Interviewer: The target is a putative monooxygenase: MTYLLQVDFKMNGPFGDEMAEAFTDLAKSINEEDGFMWKVWTENPETNEAGGIYMFETKETAEKYLNMHSKRLSGFGVTDLNAKIFAINSKLTAINKGPIN

The starting nanobody, numbered sequentially rather than by an antibody scheme, is: EVQLVESGGGVVQPGGSLRLSCAASGFTSIPDQMYWYRQAAGIERELIASINIFYVTNYVDSVKGRFTISRDNSENTMYLQMNSLRAEDTGLYYCTARKIKFDPEGDGSTDYWGQGTLVTVSS

This is the structural model for those sequences.
Amino acid sequence: MTYLLQVDFKMNGPFGDEMAEAFTDLAKSINEEDGFMWKVWTENPETNEAGGIYMFETKETAEKYLNMHSKRLSGFGVTDLNAKIFAINSKLTAINKGPIN
Amino acid sequence: EVQLVESGGGVVQPGGSLRLSCAASGFTSIPDQMYWYRQAAGIERELIASINIFYVTNYVDSVKGRFTISRDNSENTMYLQMNSLRAEDTGLYYCTARKIKFDPEGDGSTDYWGQGTLVTVSS
């Protein structure tokens, strides 16, 4: 059963093309994480927030990544991390063609 | 080849201002952390300001409110705006950059240093 990780937090920047340039190496490293399937990078420069929506193969791999990543973000001074792990509703997600298989 | 080149140093009167620049080249992506250090004669090199990948800044107490670090990623340049300069601010100012390796087996880092630019505050 696949699991979704939602993350958001405050940051002063960068956003847009600058975000892509700044985080290219991080993005590449995520591809090597255990159980990682895909990520959508999210940003809102009007509220100074950024984050991501991640899909993992198992709850355990999502939890492993979140534990490591939250420590990394804390090291960069993030104090308001909002992170949640959800199972997905496969039946409803398939109706809307969400990528689960 | 990675290069950091500082500029903007010079001689200034107490109470004056200078803007230091650190031009970065040769990076495949924007550095994860950037720093300004200074070294006065006979003293160990001191970290005075930092800016990280999230644009979060930190300053040593002696420069808070007087110095401002910033970065312009479109020009690959970091700046240090120095206001209300004092004699104790005299020294050689170094720019550094850190690239963090984000590997599943553990994070690592590589630090790059500029050659420094001299700031002299003379009364």

Designer: All structures and binding effects here are computed predictions, not measurements.

Interviewer: Rate the binder replacement F54R as positive, negative or null for affinity.

Designer: Negative, the prediction says. In CDR2, F54 lies against the target's hydrophobic F9, M11, F23, L73, F76 and V78, and forms a backbone hydrogen bond with target N12. The mutant cannot be placed reliably, but a charge probably suits that oily patch poorly. The start remains our reference, the best design so far.

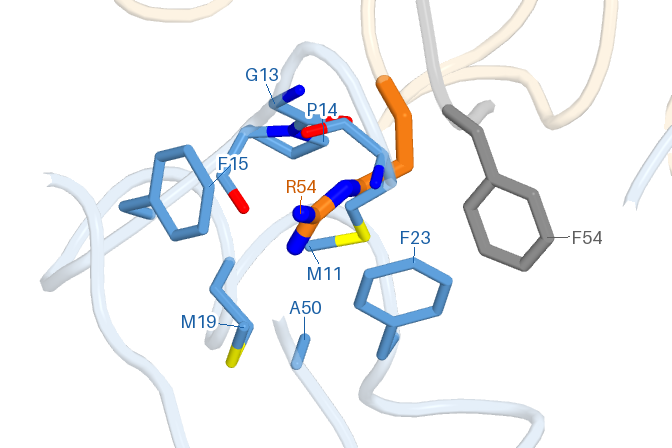
F54R overlaid on the reference pose, with the old side chain gray, the new one orange and target residues, including M11 and F23, blue. In every panel, a dashed line is a polar contact in that particular model; only those that persist from model to model count as bonds in the text.

Interviewer: Does F54I lose or gain affinity relative to the reference?

Designer: It gains a great deal of predicted affinity. Isoleucine keeps target M11, F23 and F76, while giving up the other contacts and the hydrogen bond. A smaller hydrophobic side chain may fit more comfortably, though the contacts alone don't explain the gain. This mutant becomes the reference.

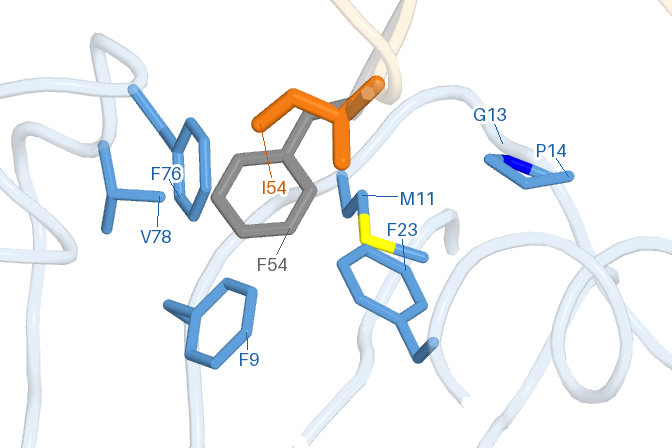
F54I among target residues including M11, F23 and F76.

Interviewer: Suppose N52T goes in. What happens to binding?

Designer: Predicted binding decreases, so N52 stays. Both residues hydrogen-bond to the backbone of target F76, and threonine also packs against it. Over in CDR3, however, binder F102 loses target D25 and L26, which may outweigh the contacts gained around F76.

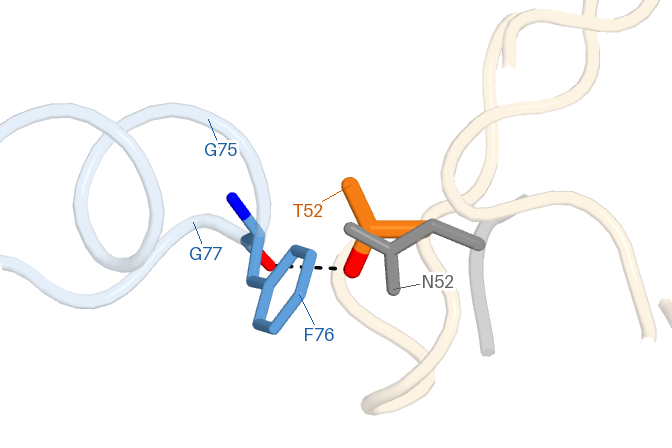
N52T beside target G75, F76 and G77.

Interviewer: What happens to binding in the F102P mutant?

Designer: It is expected to drop sharply. Binder F102 rests against D25, L26 and R72 on the target's helices. No dependable pose emerges for the mutant, but proline removes the aromatic ring and constrains the backbone, and either could hurt. F102 stays.

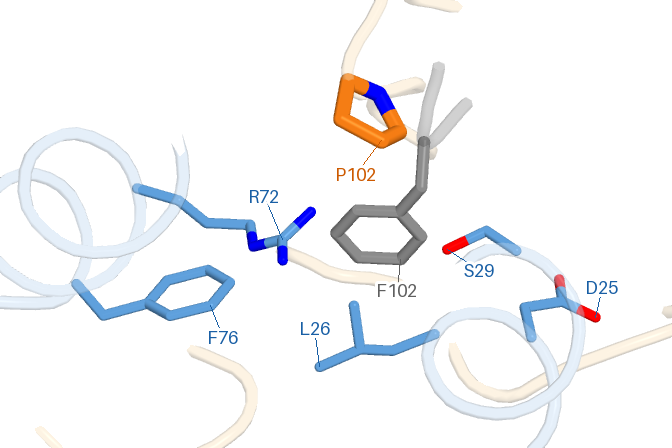
F102P with target D25, L26 and R72.

Interviewer: Claim: F102R binds better than the reference. Agree or disagree?

Designer: Disagree; it is predicted to bind far worse. Arginine forms a salt bridge with target E33 and touches M68, but abandons the ring's packing and brings positive charge near target R72. Binder D107 also loses its salt bridge to R72. The new ion pair apparently cannot repay those costs, and the reference stands.

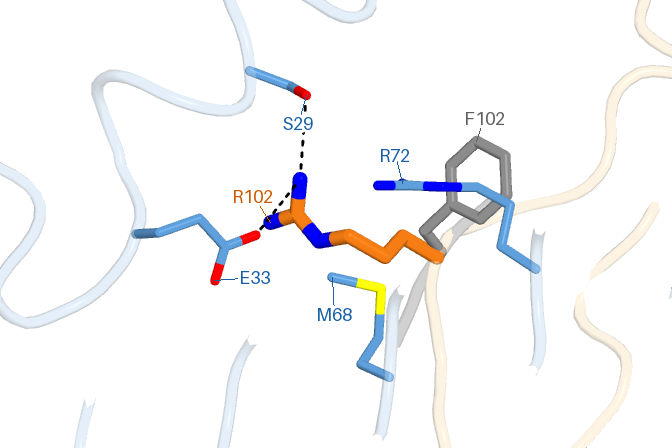
F102R with target E33, M68 and R72, the old binder overlaid on the new pose.

Interviewer: Is D103S positive, negative or null for affinity?

Designer: Positive, as modelled. The binder's aspartate only grazes target R72, and serine only grazes target E33, so direct contacts explain little. Removing a negative charge near the target's acidic E32 and E33 might help. D103S joins F54I in the reference.

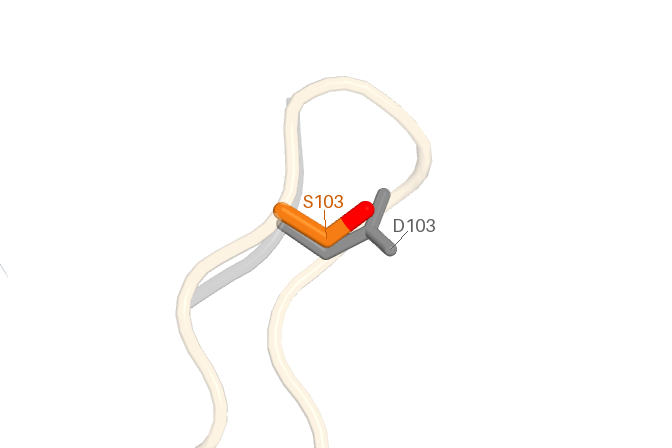
D103S, with no target residue close enough to be drawn.

Interviewer: Does F102W lose or gain affinity?

Designer: Neither, by the prediction. Tryptophan covers target D25, L26, R72 and F76, just as phenylalanine does in this reference. The site seems to accept a larger aromatic ring without rewarding it, so F102 is kept.

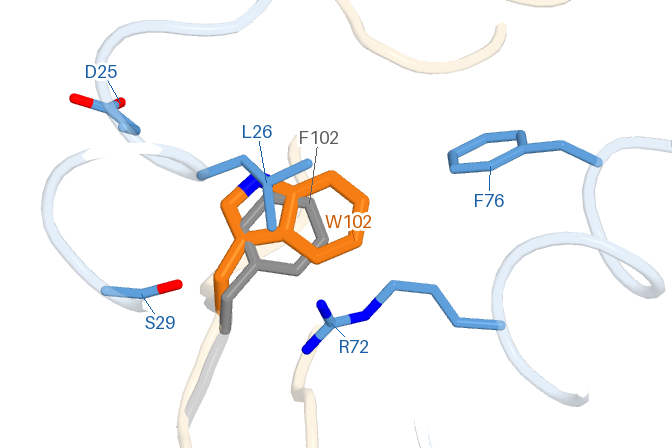
F102W with target D25, L26, R72 and F76.

Interviewer: If N52T goes in now that S103 is present, what happens to binding?

Designer: Computed binding falls steeply. Threonine keeps the hydrogen bond to target F76 and adds packing there, but binder F102 again loses target D25 and L26, and binder K99 loses its salt bridge to D25. The cost plausibly lies in those CDR3 contacts. The reference is unchanged.

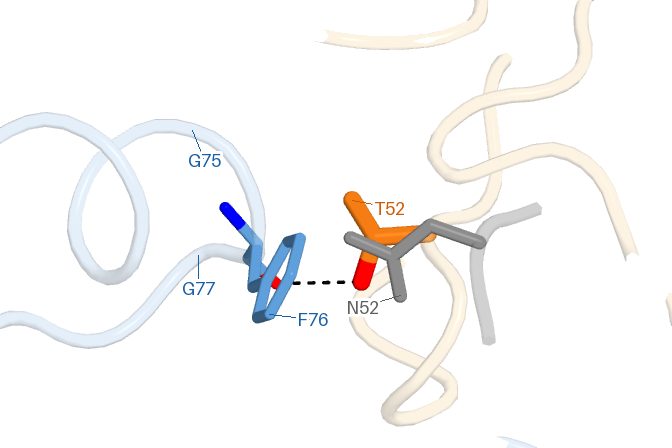
N52T in the S103 background, beside target G75, F76 and G77.

Interviewer: What happens to binding with I53Y?

Designer: It is predicted to go down a long way. Binder I53 nestles against target A22, F23 and F76. The mutant's pose is uncertain, so I can only infer that tyrosine is too bulky or too polar for this spot. I53 stays.

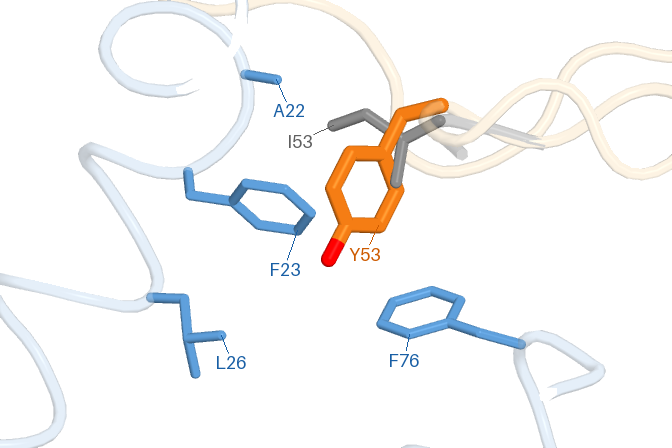
I53Y overlaid on the reference pose, with target A22, F23, L26 and F76.

Interviewer: Claim: Q33F is a better binder than the reference. Agree or disagree?

Designer: Agree, it is modelled to bind better. This CDR1 glutamine merely brushes target G75, whereas phenylalanine lies against target F76. Binder D32 and N52 also gain packing on F76, although I100 loses it. Contact between the aromatic rings is a reasonable explanation. The reference now carries Q33F+F54I+D103S.

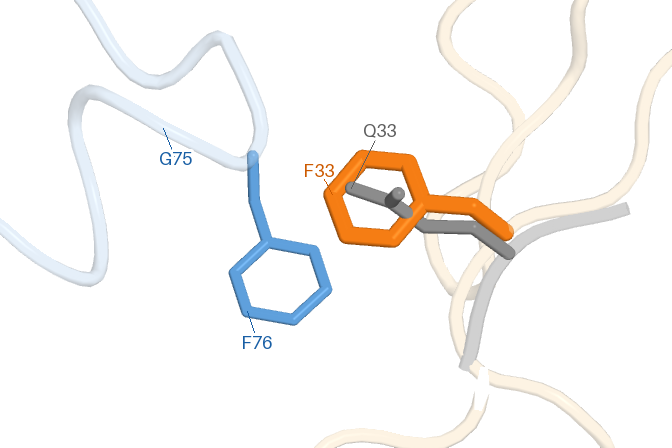
Q33F beside target G75 and F76.

Interviewer: How would you rate F33I: positive, negative or null?

Designer: Negative for predicted affinity. The ring's contact with target F76 disappears, and isoleucine makes no lasting contact of its own, although binder I100 returns to F76. Hydrophobicity alone seems insufficient without the ring's reach or shape. F33 stays.

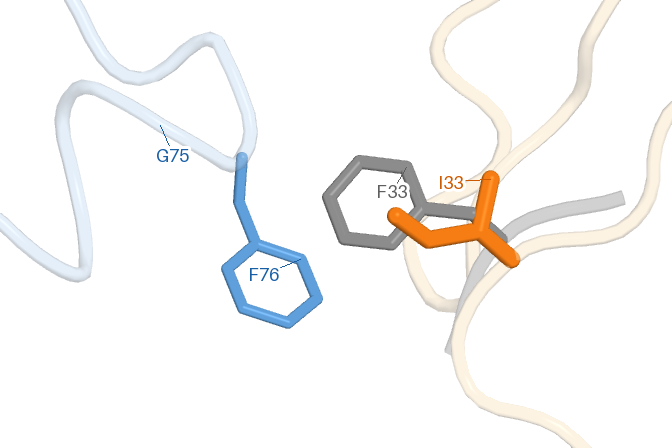
F33I beside target G75 and F76.

Interviewer: With F33 in place, does N52T lose or gain affinity?

Designer: Neither gain nor loss is predicted. Both residues pack against target F76 and hydrogen-bond to its backbone, while binder F33 and V56 pick up target G75 and G77, respectively. This time binder F102 keeps its contacts, which may be why the earlier penalty is absent. The reference retains N52.

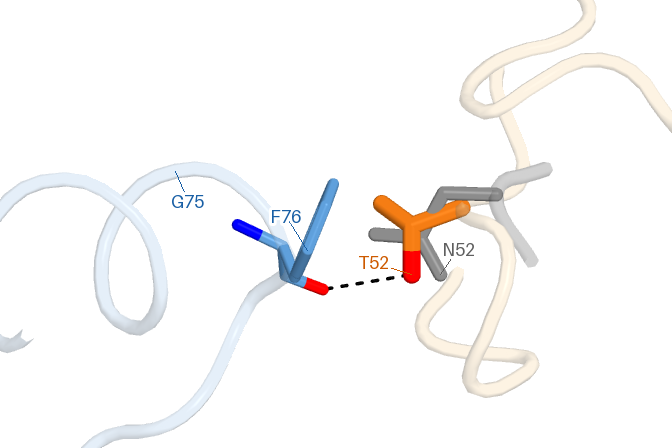
N52T in the F33 background, beside target G75 and F76.

Interviewer: Say F102N is introduced. What happens to binding?

Designer: Modelled binding decreases greatly. Asparagine still touches target L26 but loses D25 and R72. A small polar side chain presumably cannot replace the broad surface that phenylalanine and tryptophan both offer. F102 remains.

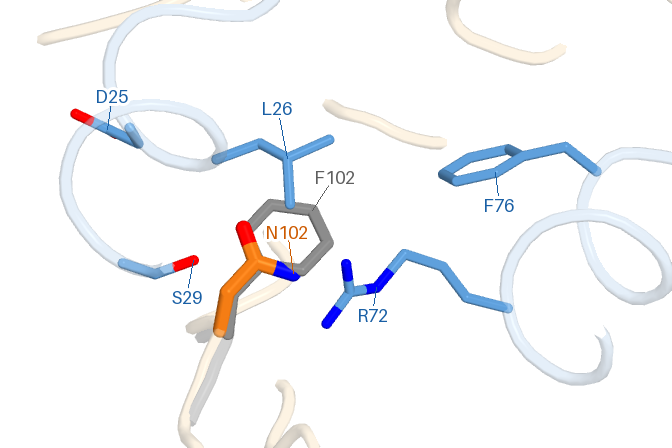
F102N with target D25, L26 and R72.

Interviewer: What happens to binding in the G108T mutant?

Designer: It is expected to stay put. Neither glycine nor threonine at this CDR3 position touches the target consistently, which probably explains the indifference. Binder I100 regains target F76 without evident benefit, and G108 is kept.

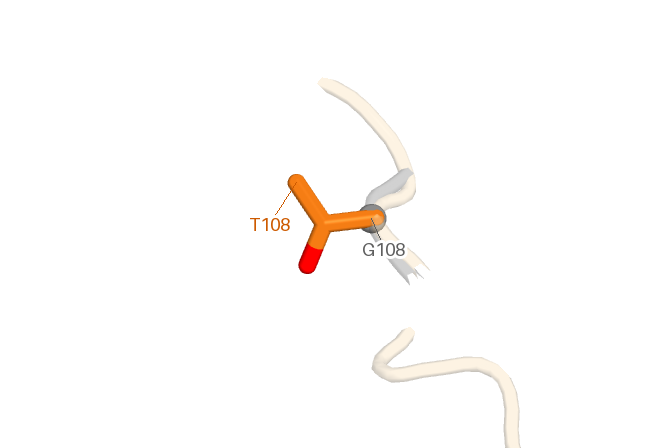
G108T, with no target residue near enough to be shown.

Interviewer: Claim: S103H improves on the reference. Agree or disagree?

Designer: Disagree; predicted binding is about equal. Serine skims target E33 and R72, and histidine skims only R72. Since both are largely uncharged, the earlier gain here may owe more to removing aspartate than to serine itself. S103 stays.

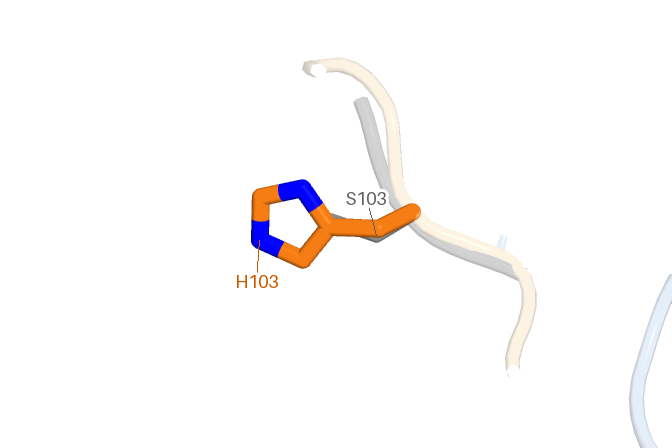
S103H, with no target residue within drawing range.

Interviewer: Rate D107E as positive, negative or null for affinity.

Designer: Negative, as computed. Both acids form a salt bridge with target R72, and binder F102 even gains contact with target S29, so the contacts don't account for the loss. Perhaps the longer side chain makes the bridge less comfortably. D107 is retained.

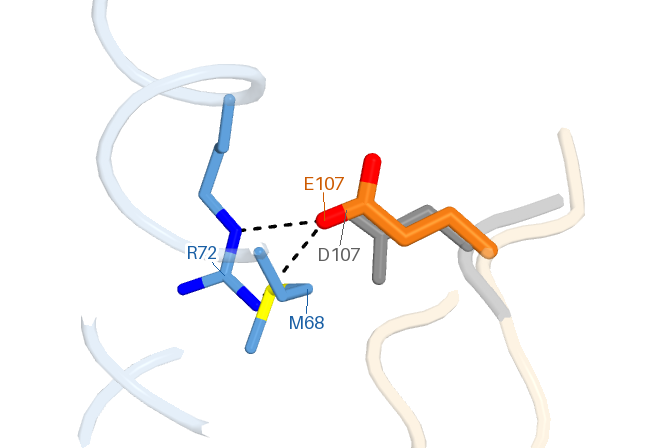
D107E with target M68 and R72.

Interviewer: Does P104H lose or gain affinity against the reference?

Designer: Neither, in the prediction. Histidine lies against target E32 and E33 as proline does, suggesting that this contact doesn't depend on proline's rigidity. P104 stays.

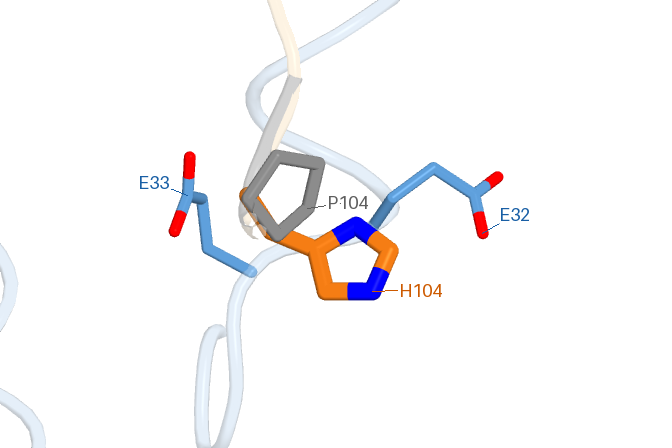
P104H with target E32 and E33.

Interviewer: Which design comes out best overall?

Designer: Q33F+F54I+D103S, which is predicted to bind far better than the start and has a confidently modelled interface. Its sequence is: EVQLVESGGGVVQPGGSLRLSCAASGFTSIPDFMYWYRQAAGIERELIASINIIYVTNYVDSVKGRFTISRDNSENTMYLQMNSLRAEDTGLYYCTARKIKFSPEGDGSTDYWGQGTLVTVSS

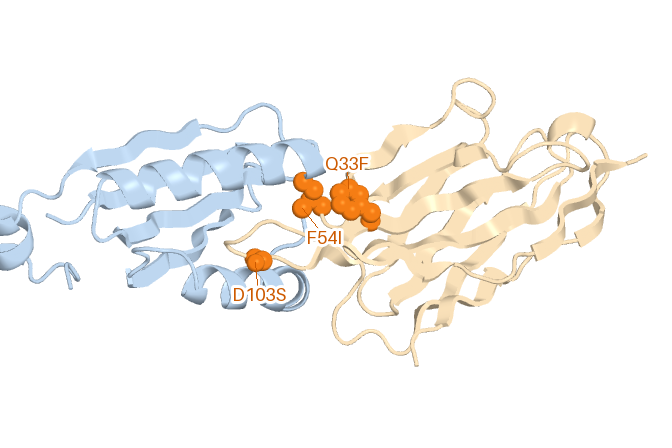
The whole final complex, with the target pale blue, the binder pale orange and the Q33F+F54I+D103S side chains as orange spheres.

Interviewer: What does this target want from a binder?

Designer: The predictions favor well-fitted hydrophobic packing around target F76 and F23. On the binder, that means an aromatic ring at 33 and compact isoleucines at 53 and 54, with N52 hydrogen-bonding to the backbone of target F76. In CDR3, they favor phenylalanine or tryptophan at 102, against target D25, L26 and R72, and aspartate at 107 for the salt bridge to R72. Binder K99 pairs with target D25, though no mutant tests it directly. Position 103 does better with serine or histidine than with aspartate, while 104 and 108 tolerate the replacements tried.

The predictions disfavor arginine or phenylalanine at 54, tyrosine at 53, isoleucine at 33, glutamate at 107, and proline, arginine or asparagine at 102. Threonine at 52 ranges from neutral to very costly depending on the rest of the binder, so asparagine is the safer choice.